The starting design is a nanobody that sits across the helices of its target, the UPF0342 protein KKC1_21480 from Clostridia.

Target sequence: MLPYDKAYELAKALAQSEEYKNYLQAKEKLERDDKNLKMLQEFKRRQLAIQMAELAGQEVDEEQIEQVERLYEIISLNPVINEFLTAEYRFSRMMADIQNIINEAISAWFELEDKNDYIN

Starting nanobody: EVQLVESGGGLVQTGGSLRLSCTASGSLFRFLPVGWYRQVPGTQYELVAGILLNGIIEYEDSVKGRFTISRDNAKNTLYLQMNSLKPEDTGMYYCAGLWPNSFSYSWGQGTQVTVSS

A model of the two together, with the target as the first chain:
């Protein structure tokens, strides 16, 4: 059986999954209120900035962390944003689990690296 | 990359308790969905317990009421208190952070839990 045929079957199953449908519904609700959308986007933007600074070996000062924490506290209390974060988590976990299934099936591909790299 | 180090596994009798710990590096660990996973070698990883970004806690059905996940942000540490352990709880336990935008985990190296009859 060709892997591409199975990949198309997987793509169809993902698009029809409850996790994806719930994500789309929660995303639509989030996008109805521009304030909620901008708040979540700012939170994610600041997370990304810290992630990139740490990958580049740069110091992340306490003010940058406090800004993310303040936004986190605000978005944590918003039921529309919470619904989106829950749906995003569940779909992204399903996708990450599928990636792990693939990686474990082809683990010999990664044998030139430390075994801990297979888990990351 | 977040580095994760698990500890606290071991051999325990049925009905016993263990407390797993996972210490993380980096500033963002407390702002990721995090959880404990387990695996018997050659099988799928199974989510045991997770803390979502919004603080919601999820448990796999077979561990509800027996296991408790918690996080200490000041210590950058995730815990799993495991009570009333059963032989079917035996496996390698991994701490993980989920990166939603890249559909990927940061994993620890795992800690073995073995529950004897």
């Amino acid at each position: 059986m060709l892997p591409y045929d199975k990949a198309y079957e997987l793509a169809k199953a993902l698009a029809q999954s409850e996790e994806y449908k719930n994500y789309l519904q929660a995303k639509e609700k989030l996008e109805r209120d521009d304030k909620n959308l901008k708040m979540l986007q700012e939170f994610k933007r600041r997370q990304l900035a810290i992630q990139m600074a740490e990958l580049a070996g740069q110091e992340v000062d306490e003010e940058q962390i406090e800004q993310v924490e303040r936004l986190y506290e605000i978005i944590s209390l918003n039921p529309v944003i919470n619904e989106f974060l829950t749906a995003e988590y569940r779909f992204s976990r399903m996708m990450a689990d599928i990636q792990n299934i693939i990686n474990e099936a082809i683990s010999a591909w990664f044998e030139l690296e430390d075994k801990n790299d297979y888990i990351n | 990359e977040v580095q994760l180090v698990e500890s606290g596994g071991g051999l325990v009798q049925t009905g016993g308790s263990l407390r797993l710990s996972c210490t993380a590096s980096g500033s963002l660990f407390r702002f990721l969905p995090v959880g404990w996973y387990r695996q018997v070698p050659g099988t799928q990883y199974e989510l045991v317990a997770g803390i979502l970004l919004n603080g919601i806690i999820e448990y796999e059905d077979s561990v509800k009421g027996r296991f408790t996940i918690s996080r200490d942000n000041a210590k950058n540490t995730l815990y799993l208190q495991m009570n009333s352990l059963k032989p079917e709880d035996t496996g390698m336990y991994y701490c993980a952070g989920l990166w939603p935008n890249s559909f990927s985990y940061s994993w620890g190296q795992g800690t073995q839990v073995t529950v004897s009859s």

Residues are numbered sequentially along each chain, not by an antibody scheme. In CDR1, Ser27 hydrogen-bonds to target Glu54, while Leu28 and Phe31 cover a patch that includes target Ile50, Val68 and Tyr72. CDR2 sets Leu52 against target Tyr89 and pairs Glu58 with target Arg90 and Arg93. CDR3 lays Leu98, Phe103 and Tyr105 along the target from Tyr89 to Asn100. All structures and changes in binding here come from computation, not experiment.

Each variant is made from, and compared with, the best design so far, called the template.

What does Leu28Phe + Pro100Ser + Ser104Leu do?

Prediction: Binding is expected to suffer greatly. In the template, Leu28 rests on target Gln47, Ile50 and Gln51, Pro100 meets target Glu88, and Ser104 grazes target Ala96. The variant cannot be placed reliably, so its contacts offer no explanation.

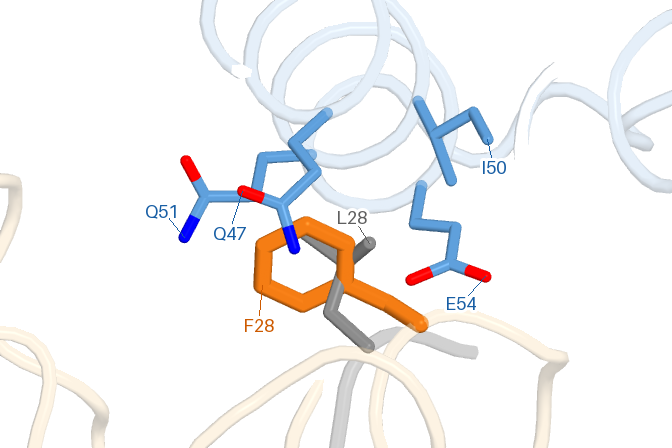
Leu28Phe beside target Gln47, Ile50 and Gln51, with the old side chain gray, the new one orange and target residues blue. Each close-up shows one of several predicted models, with close polar atoms joined by dashes; the discussion ignores those that don't recur across predictions.

How does Leu98Phe + Trp99Glu + Ser104Thr, all in CDR3, fare?

Prediction: Predicted affinity falls sharply. Phe98 keeps leucine's partners and adds target Ala96, but Glu99 loses tryptophan's contact with target Gln51, and Phe103 leaves target Phe91. Lost aromatic packing may contribute, though no mutation can be singled out.

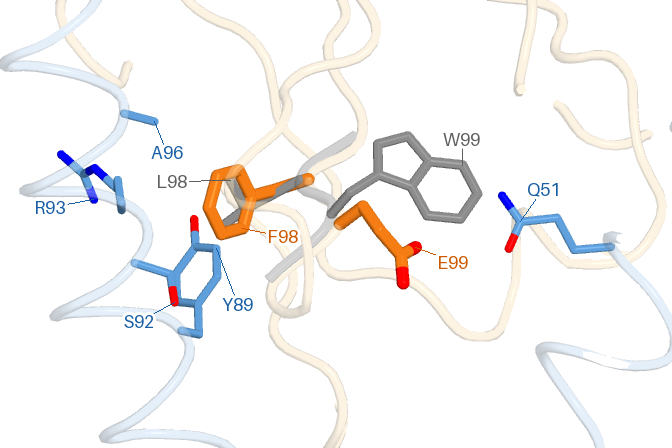
Leu98Phe and Trp99Glu with target Gln51, Tyr89 and Ala96.

What about Ser27Arg in CDR1?

Prediction: Predicted affinity is about unchanged, so serine stays. Arginine gives up the side-chain hydrogen bond to target Glu54 and reaches target Glu62 for a salt bridge, perhaps an even trade.

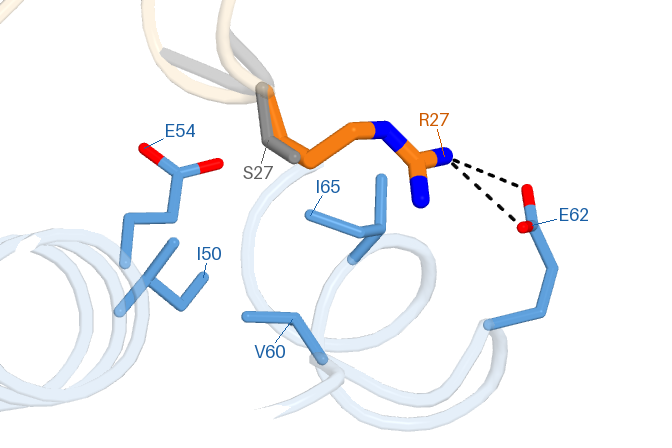
Ser27Arg with target Glu54, Glu62 and Ile65.

Does Arg30Leu, in the same loop, matter?

Prediction: It is expected to hurt. Arg30 only brushes target Ile65 and Glu69, and leucine retains just the Ile65 contact. Phe31 also loses target Tyr72, and Phe103 target Phe91. A positive charge may suit the nearby glutamate.

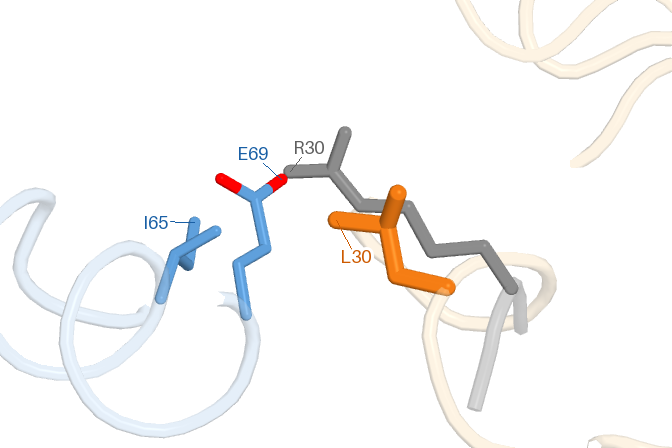
Arg30Leu with target Ile65 and Glu69.

What follows from Leu53Pro + Trp99Tyr + Pro100Ala, spanning CDR2 and CDR3?

Prediction: The set is predicted to boost binding and becomes the template. Pro53 gives up target Phe43 and Leu85 but holds target Tyr72, to which Asn54 gains a backbone hydrogen bond. Ile56 now meets target Thr86. Tyr99 only skims target Gln51, and Ala100 keeps target Glu88. CDR2 may be better seated, but the three mutations share the credit.

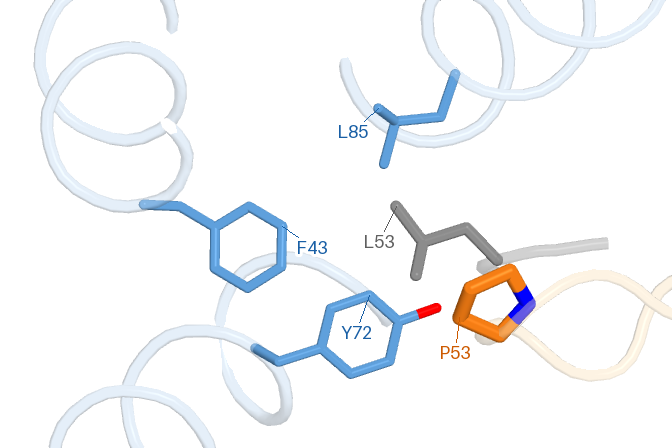
Leu53Pro with target Phe43, Tyr72 and Leu85.

How does Leu98Tyr in CDR3 compare?

Prediction: It is predicted to impair binding. Tyrosine adds a hydrogen bond to target Ser92 but loses packing against target Arg93, while Ala100 and Phe103 each lose a partner. The larger ring may displace the loop.

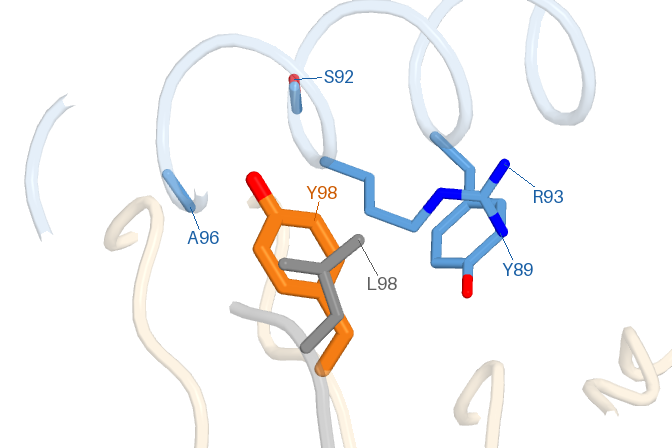
Leu98Tyr with target Tyr89, Ser92 and Arg93.

What happens with Pro53Ile + Glu58Leu + Ser104Gln?

Prediction: Predicted affinity falls steeply. Ile53 exchanges target Tyr72 for target Phe43 and Leu85, and Gln104 remains peripheral. Leu58 touches target Tyr89 and Arg90 but, being uncharged, cannot replace glutamate's salt bridges, a plausible part of the cost.

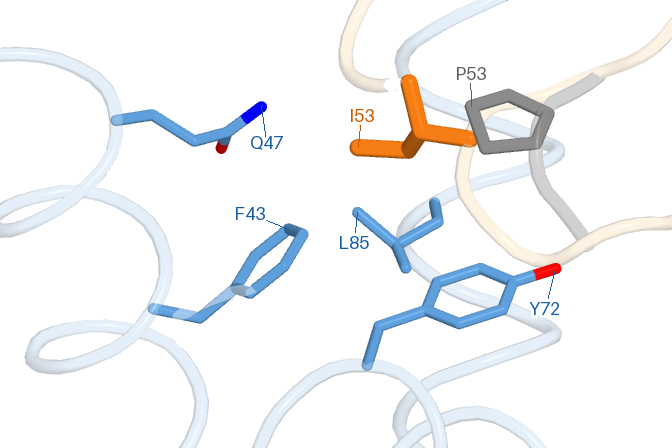
Pro53Ile with target Phe43, Tyr72 and Leu85.

And with Ile57Thr + Tyr99Phe + Ala100Pro?

Prediction: This is predicted to diminish binding. Position 57 has no lasting contact before or after, Phe99 lies against target Gln51, and Pro100 keeps target Glu88. Packing lost elsewhere may matter: Ile56 with target Thr86, and Tyr105 with target Asp97.

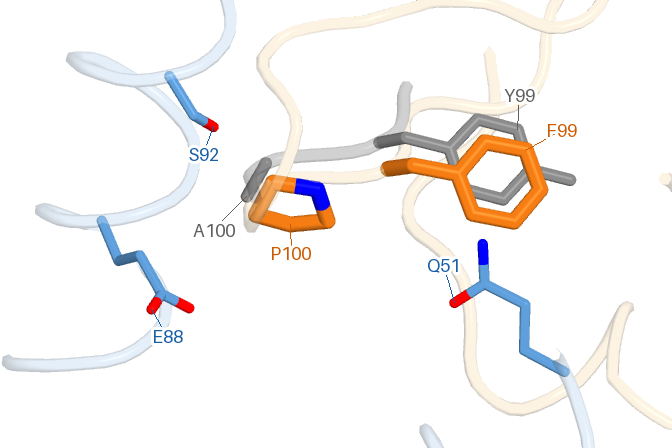
Ala100Pro and Tyr99Phe with target Gln51, Glu88 and Ser92.

Where does Phe31Val + Pro33Leu + Leu52Gly lead?

Prediction: Modelled binding holds roughly steady, and the template stays. Val31 keeps target Phe43 and Tyr72 but loses target Val68 and Glu69. Leu33 still meets target Tyr89, which Gly52 hardly reaches. A new salt bridge from Arg30 to target Glu73 may help offset the lost packing.

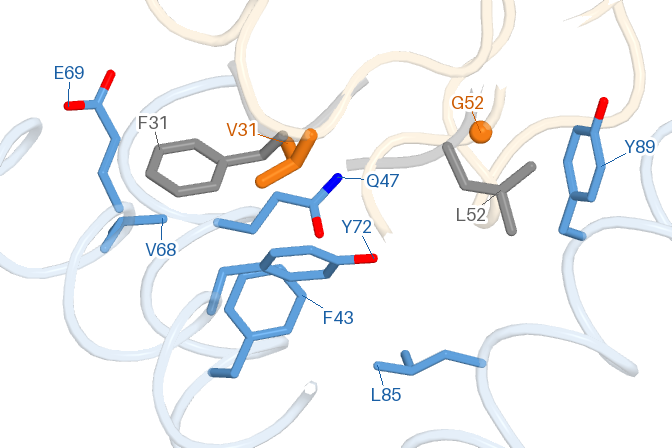
Phe31Val and Leu52Gly with target Phe43, Tyr72 and Tyr89.

What does Tyr99Phe do alone?

Prediction: It is expected to hurt. Removing the hydroxyl ends a faint contact with target Gln51. That suggests a preference for tyrosine's polar tip, although so small a contact change explains little.

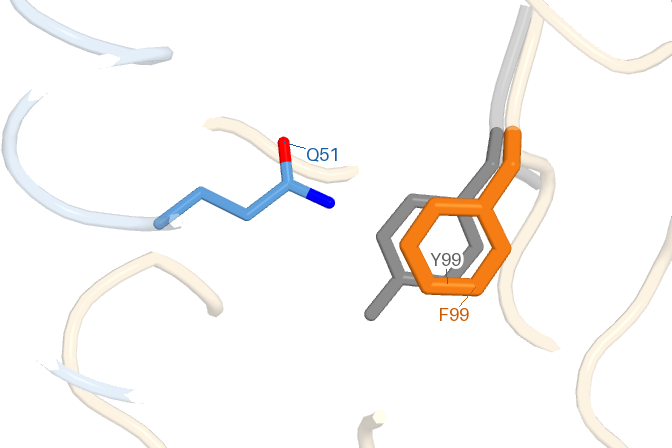
Tyr99Phe with target Gln51.

How about Gly26Asn + Glu58Ser + Ser104Leu, one in each loop?

Prediction: The set is predicted to impair binding severely. No dependable pose emerges. Gly26 and Ser104 are marginal contacts in the template, so removing the charge that pairs with target Arg90 and Arg93 is a reasonable suspect. However, Ser104Leu also appears in the earlier variant that cannot be placed.

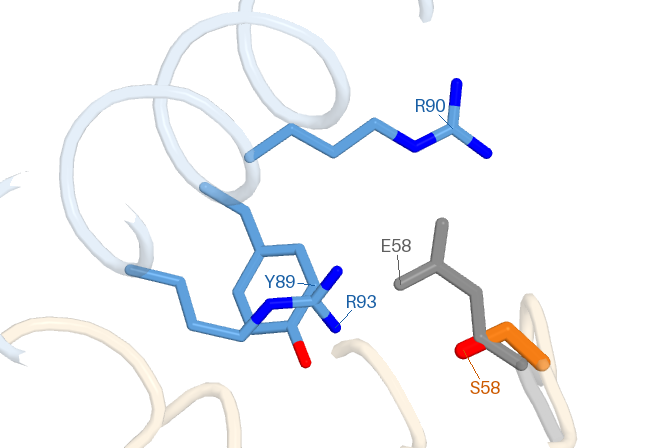
Glu58Ser, laid onto the template's pose, with target Tyr89, Arg90 and Arg93.

What is the effect of Leu52Phe + Leu98Val + Tyr99Leu?

Prediction: Predicted affinity falls a long way. Phe52 and Val98 keep the leucines' partners around target Tyr89, while Leu99 loses the light touch on target Gln51. These contacts do not account for so large a drop.

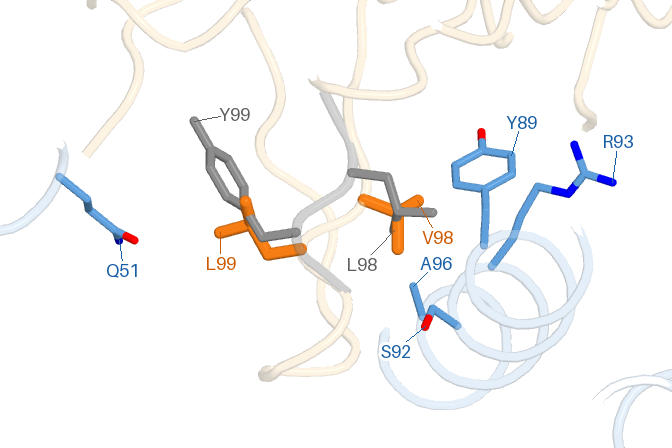
Leu98Val and Tyr99Leu with target Gln51, Tyr89 and Ser92.

How does Phe31Gln + Leu52Met + Tyr105Arg perform?

Prediction: It is predicted to diminish binding. Met52 adds target Leu85 and Arg105 forms a salt bridge with target Asp97, but Gln31 loses target Phe43, Glu69 and Tyr72. Putting a polar amide by that aromatic patch may outweigh the gains.

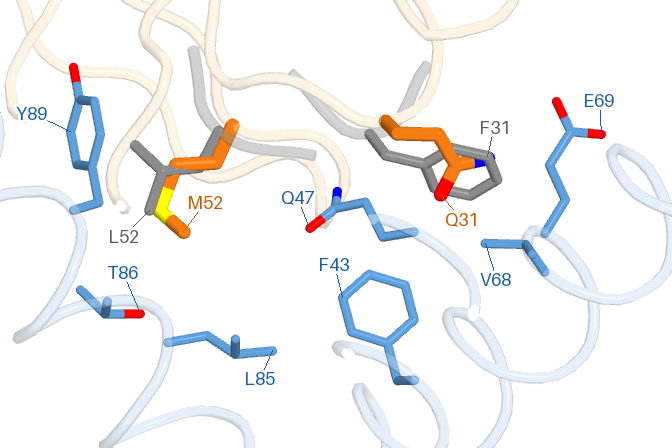
Phe31Gln and Leu52Met with target Phe43, Val68, Leu85 and Tyr89.

Does Ser27Leu in CDR1 change anything?

Prediction: It is expected to be about neutral and is not kept. Leucine adds packing against target Ile50, Glu54 and Val60, possibly balancing the loss of serine's side-chain hydrogen bond. The backbone bond to target Glu54 survives, as it does with arginine.

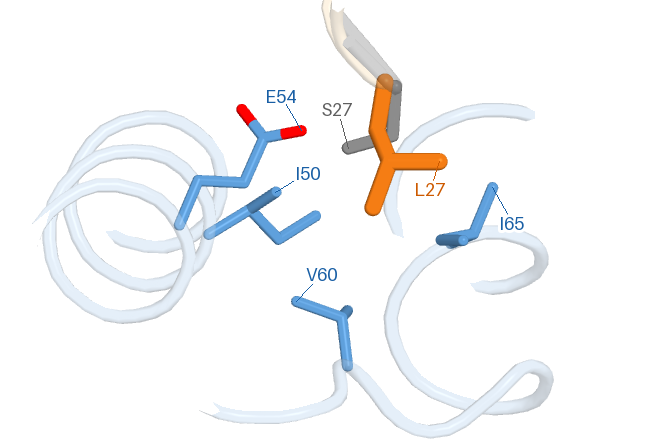
Ser27Leu with target Ile50, Glu54, Val60 and Ile65.

What comes of Leu28Phe + Leu52His + Tyr105Asn?

Prediction: Predicted affinity scarcely moves, leaving the template in place. Phe28 trades target Ile50 for target Gln47 and gains a backbone hydrogen bond to target Glu54, while His52 hydrogen-bonds to target Tyr72. These may compensate for the shorter Asn105, which only grazes target Ala96 and Asp97.

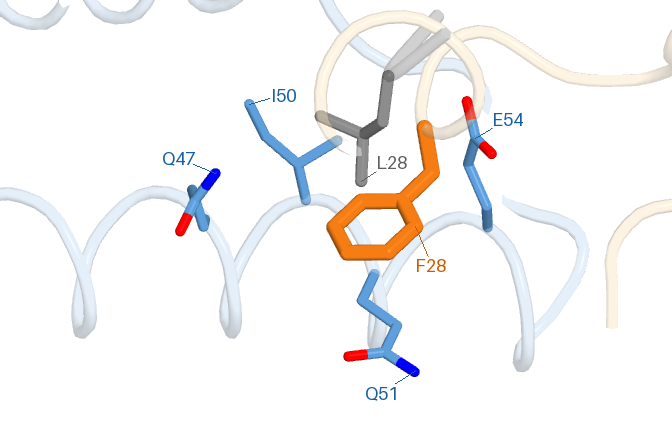
Leu28Phe with target Gln47, Ile50, Gln51 and Glu54.

What about Pro33Met in CDR1?

Prediction: It is predicted to improve binding and joins the template. Proline contacts target Tyr89 alone, whereas methionine also reaches target Arg93. Phe31 gains a backbone hydrogen bond to target Tyr89, and Pro53 settles against that ring as Leu98 shifts from it to target Ala96. A long, flexible, nonpolar side chain seems to fill this space better.

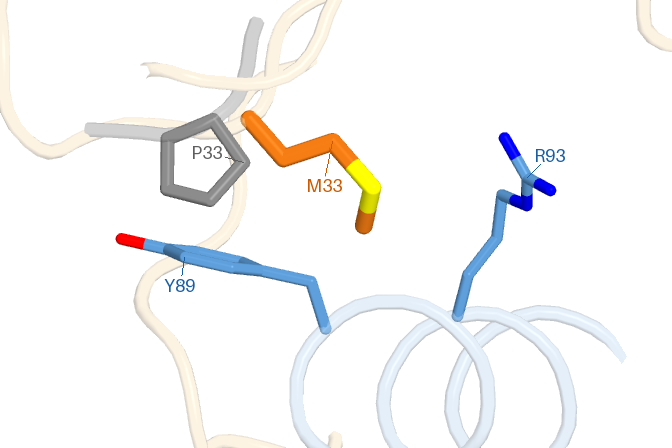
Pro33Met with target Tyr89 and Arg93.

How does Met33Glu + Pro53Leu + Tyr99Arg fare?

Prediction: It is expected to hurt badly. Glu33 loses target Arg93 despite their opposite charges, Leu53 moves from target Tyr89 to target Tyr72, and Arg99 hardly reaches target Gln51. Burying a carboxylate against target Tyr89 may be costly, though that mutation is not tested alone.

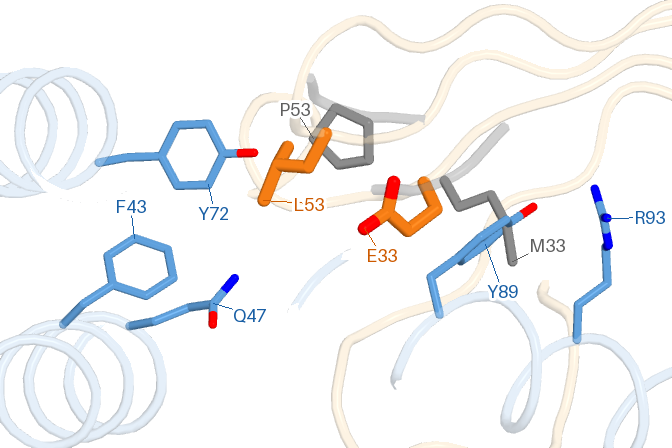
Pro53Leu and Met33Glu with target Tyr72, Tyr89 and Arg93.

What does Arg30Gln + Phe31Ser + Pro53Arg do?

Prediction: Predicted affinity falls heavily. The template has Arg30 on target Glu69, Phe31 on the patch around target Phe43, and Pro53 on target Tyr89. Polar replacements at 31 and 53 could undo that packing, but there is no trustworthy pose to confirm it.

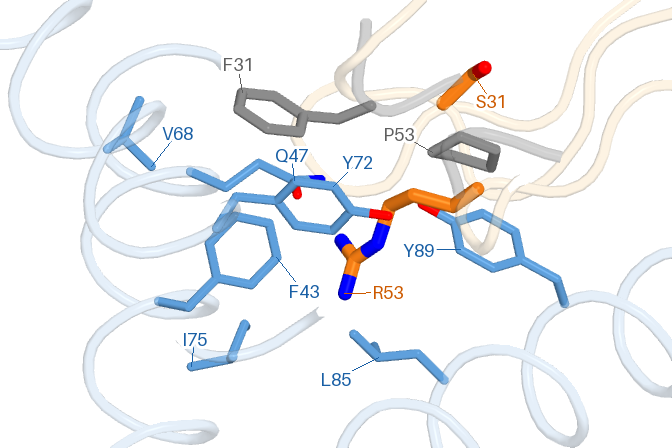
Phe31Ser and Pro53Arg, laid onto the template's pose, with target Phe43, Tyr72 and Tyr89.

What happens with Ser27Arg + Ile57Thr + Asn101Gly?

Prediction: Predicted affinity rises, and all three mutations are kept. Arg27 again forms a salt bridge with target Glu62, and Thr57 has no stable contact. Gly101 drops target Glu88 but retains the backbone hydrogen bond to target Ser92. Since Ser27Arg alone is neutral in the starting design, glycine's backbone freedom may contribute, but the effects cannot be separated.

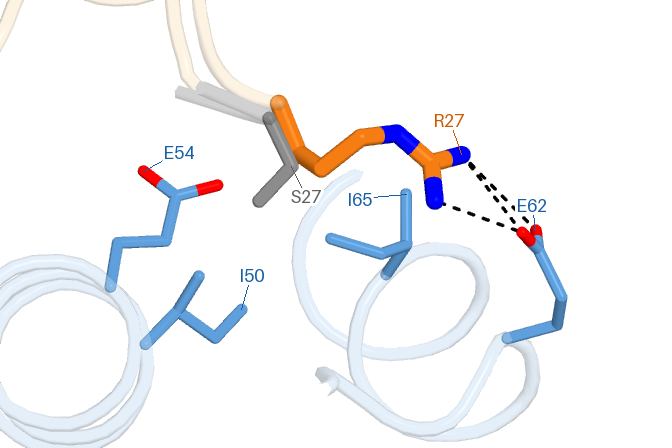
Ser27Arg with target Glu54, Glu62 and Ile65.

This variant is the best overall and is predicted to bind far better than the start. It carries Ser27Arg + Pro33Met + Leu53Pro + Ile57Thr + Trp99Tyr + Pro100Ala + Asn101Gly.

Final nanobody: EVQLVESGGGLVQTGGSLRLSCTASGRLFRFLMVGWYRQVPGTQYELVAGILPNGITEYEDSVKGRFTISRDNAKNTLYLQMNSLKPEDTGMYYCAGLYAGSFSYSWGQGTQVTVSS

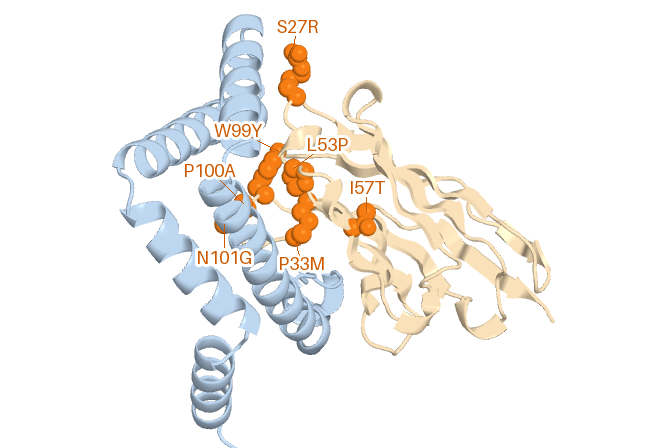
The final complex, with the target pale blue, the binder pale orange and side chains that differ from the start as orange spheres.

Against this target, the predictions favor nonpolar packing around target Tyr89 and Arg93, supplied by Met33, Leu52, Pro53 and Leu98, and a hydrophobic residue at binder position 31 for target Phe43 and Tyr72. Polar partners surround that core: Glu58 for target Arg90 and Arg93, Asn54 for target Asn82 and Thr86, Arg30 near target Glu69, and Tyr105 for target Asp97. Single mutations give the clearest support to Met33, Arg30, Leu98 and Tyr99. The small Ala100 and Gly101 are favored only within combinations, and binder position 27 tolerates varied chemistry.

The predictions argue against tyrosine at binder position 98, phenylalanine at 99 and leucine at 30. With less certainty, because the evidence comes from combined mutations, they also disfavor removing Glu58's charge or placing polar side chains at binder positions 31 and 33.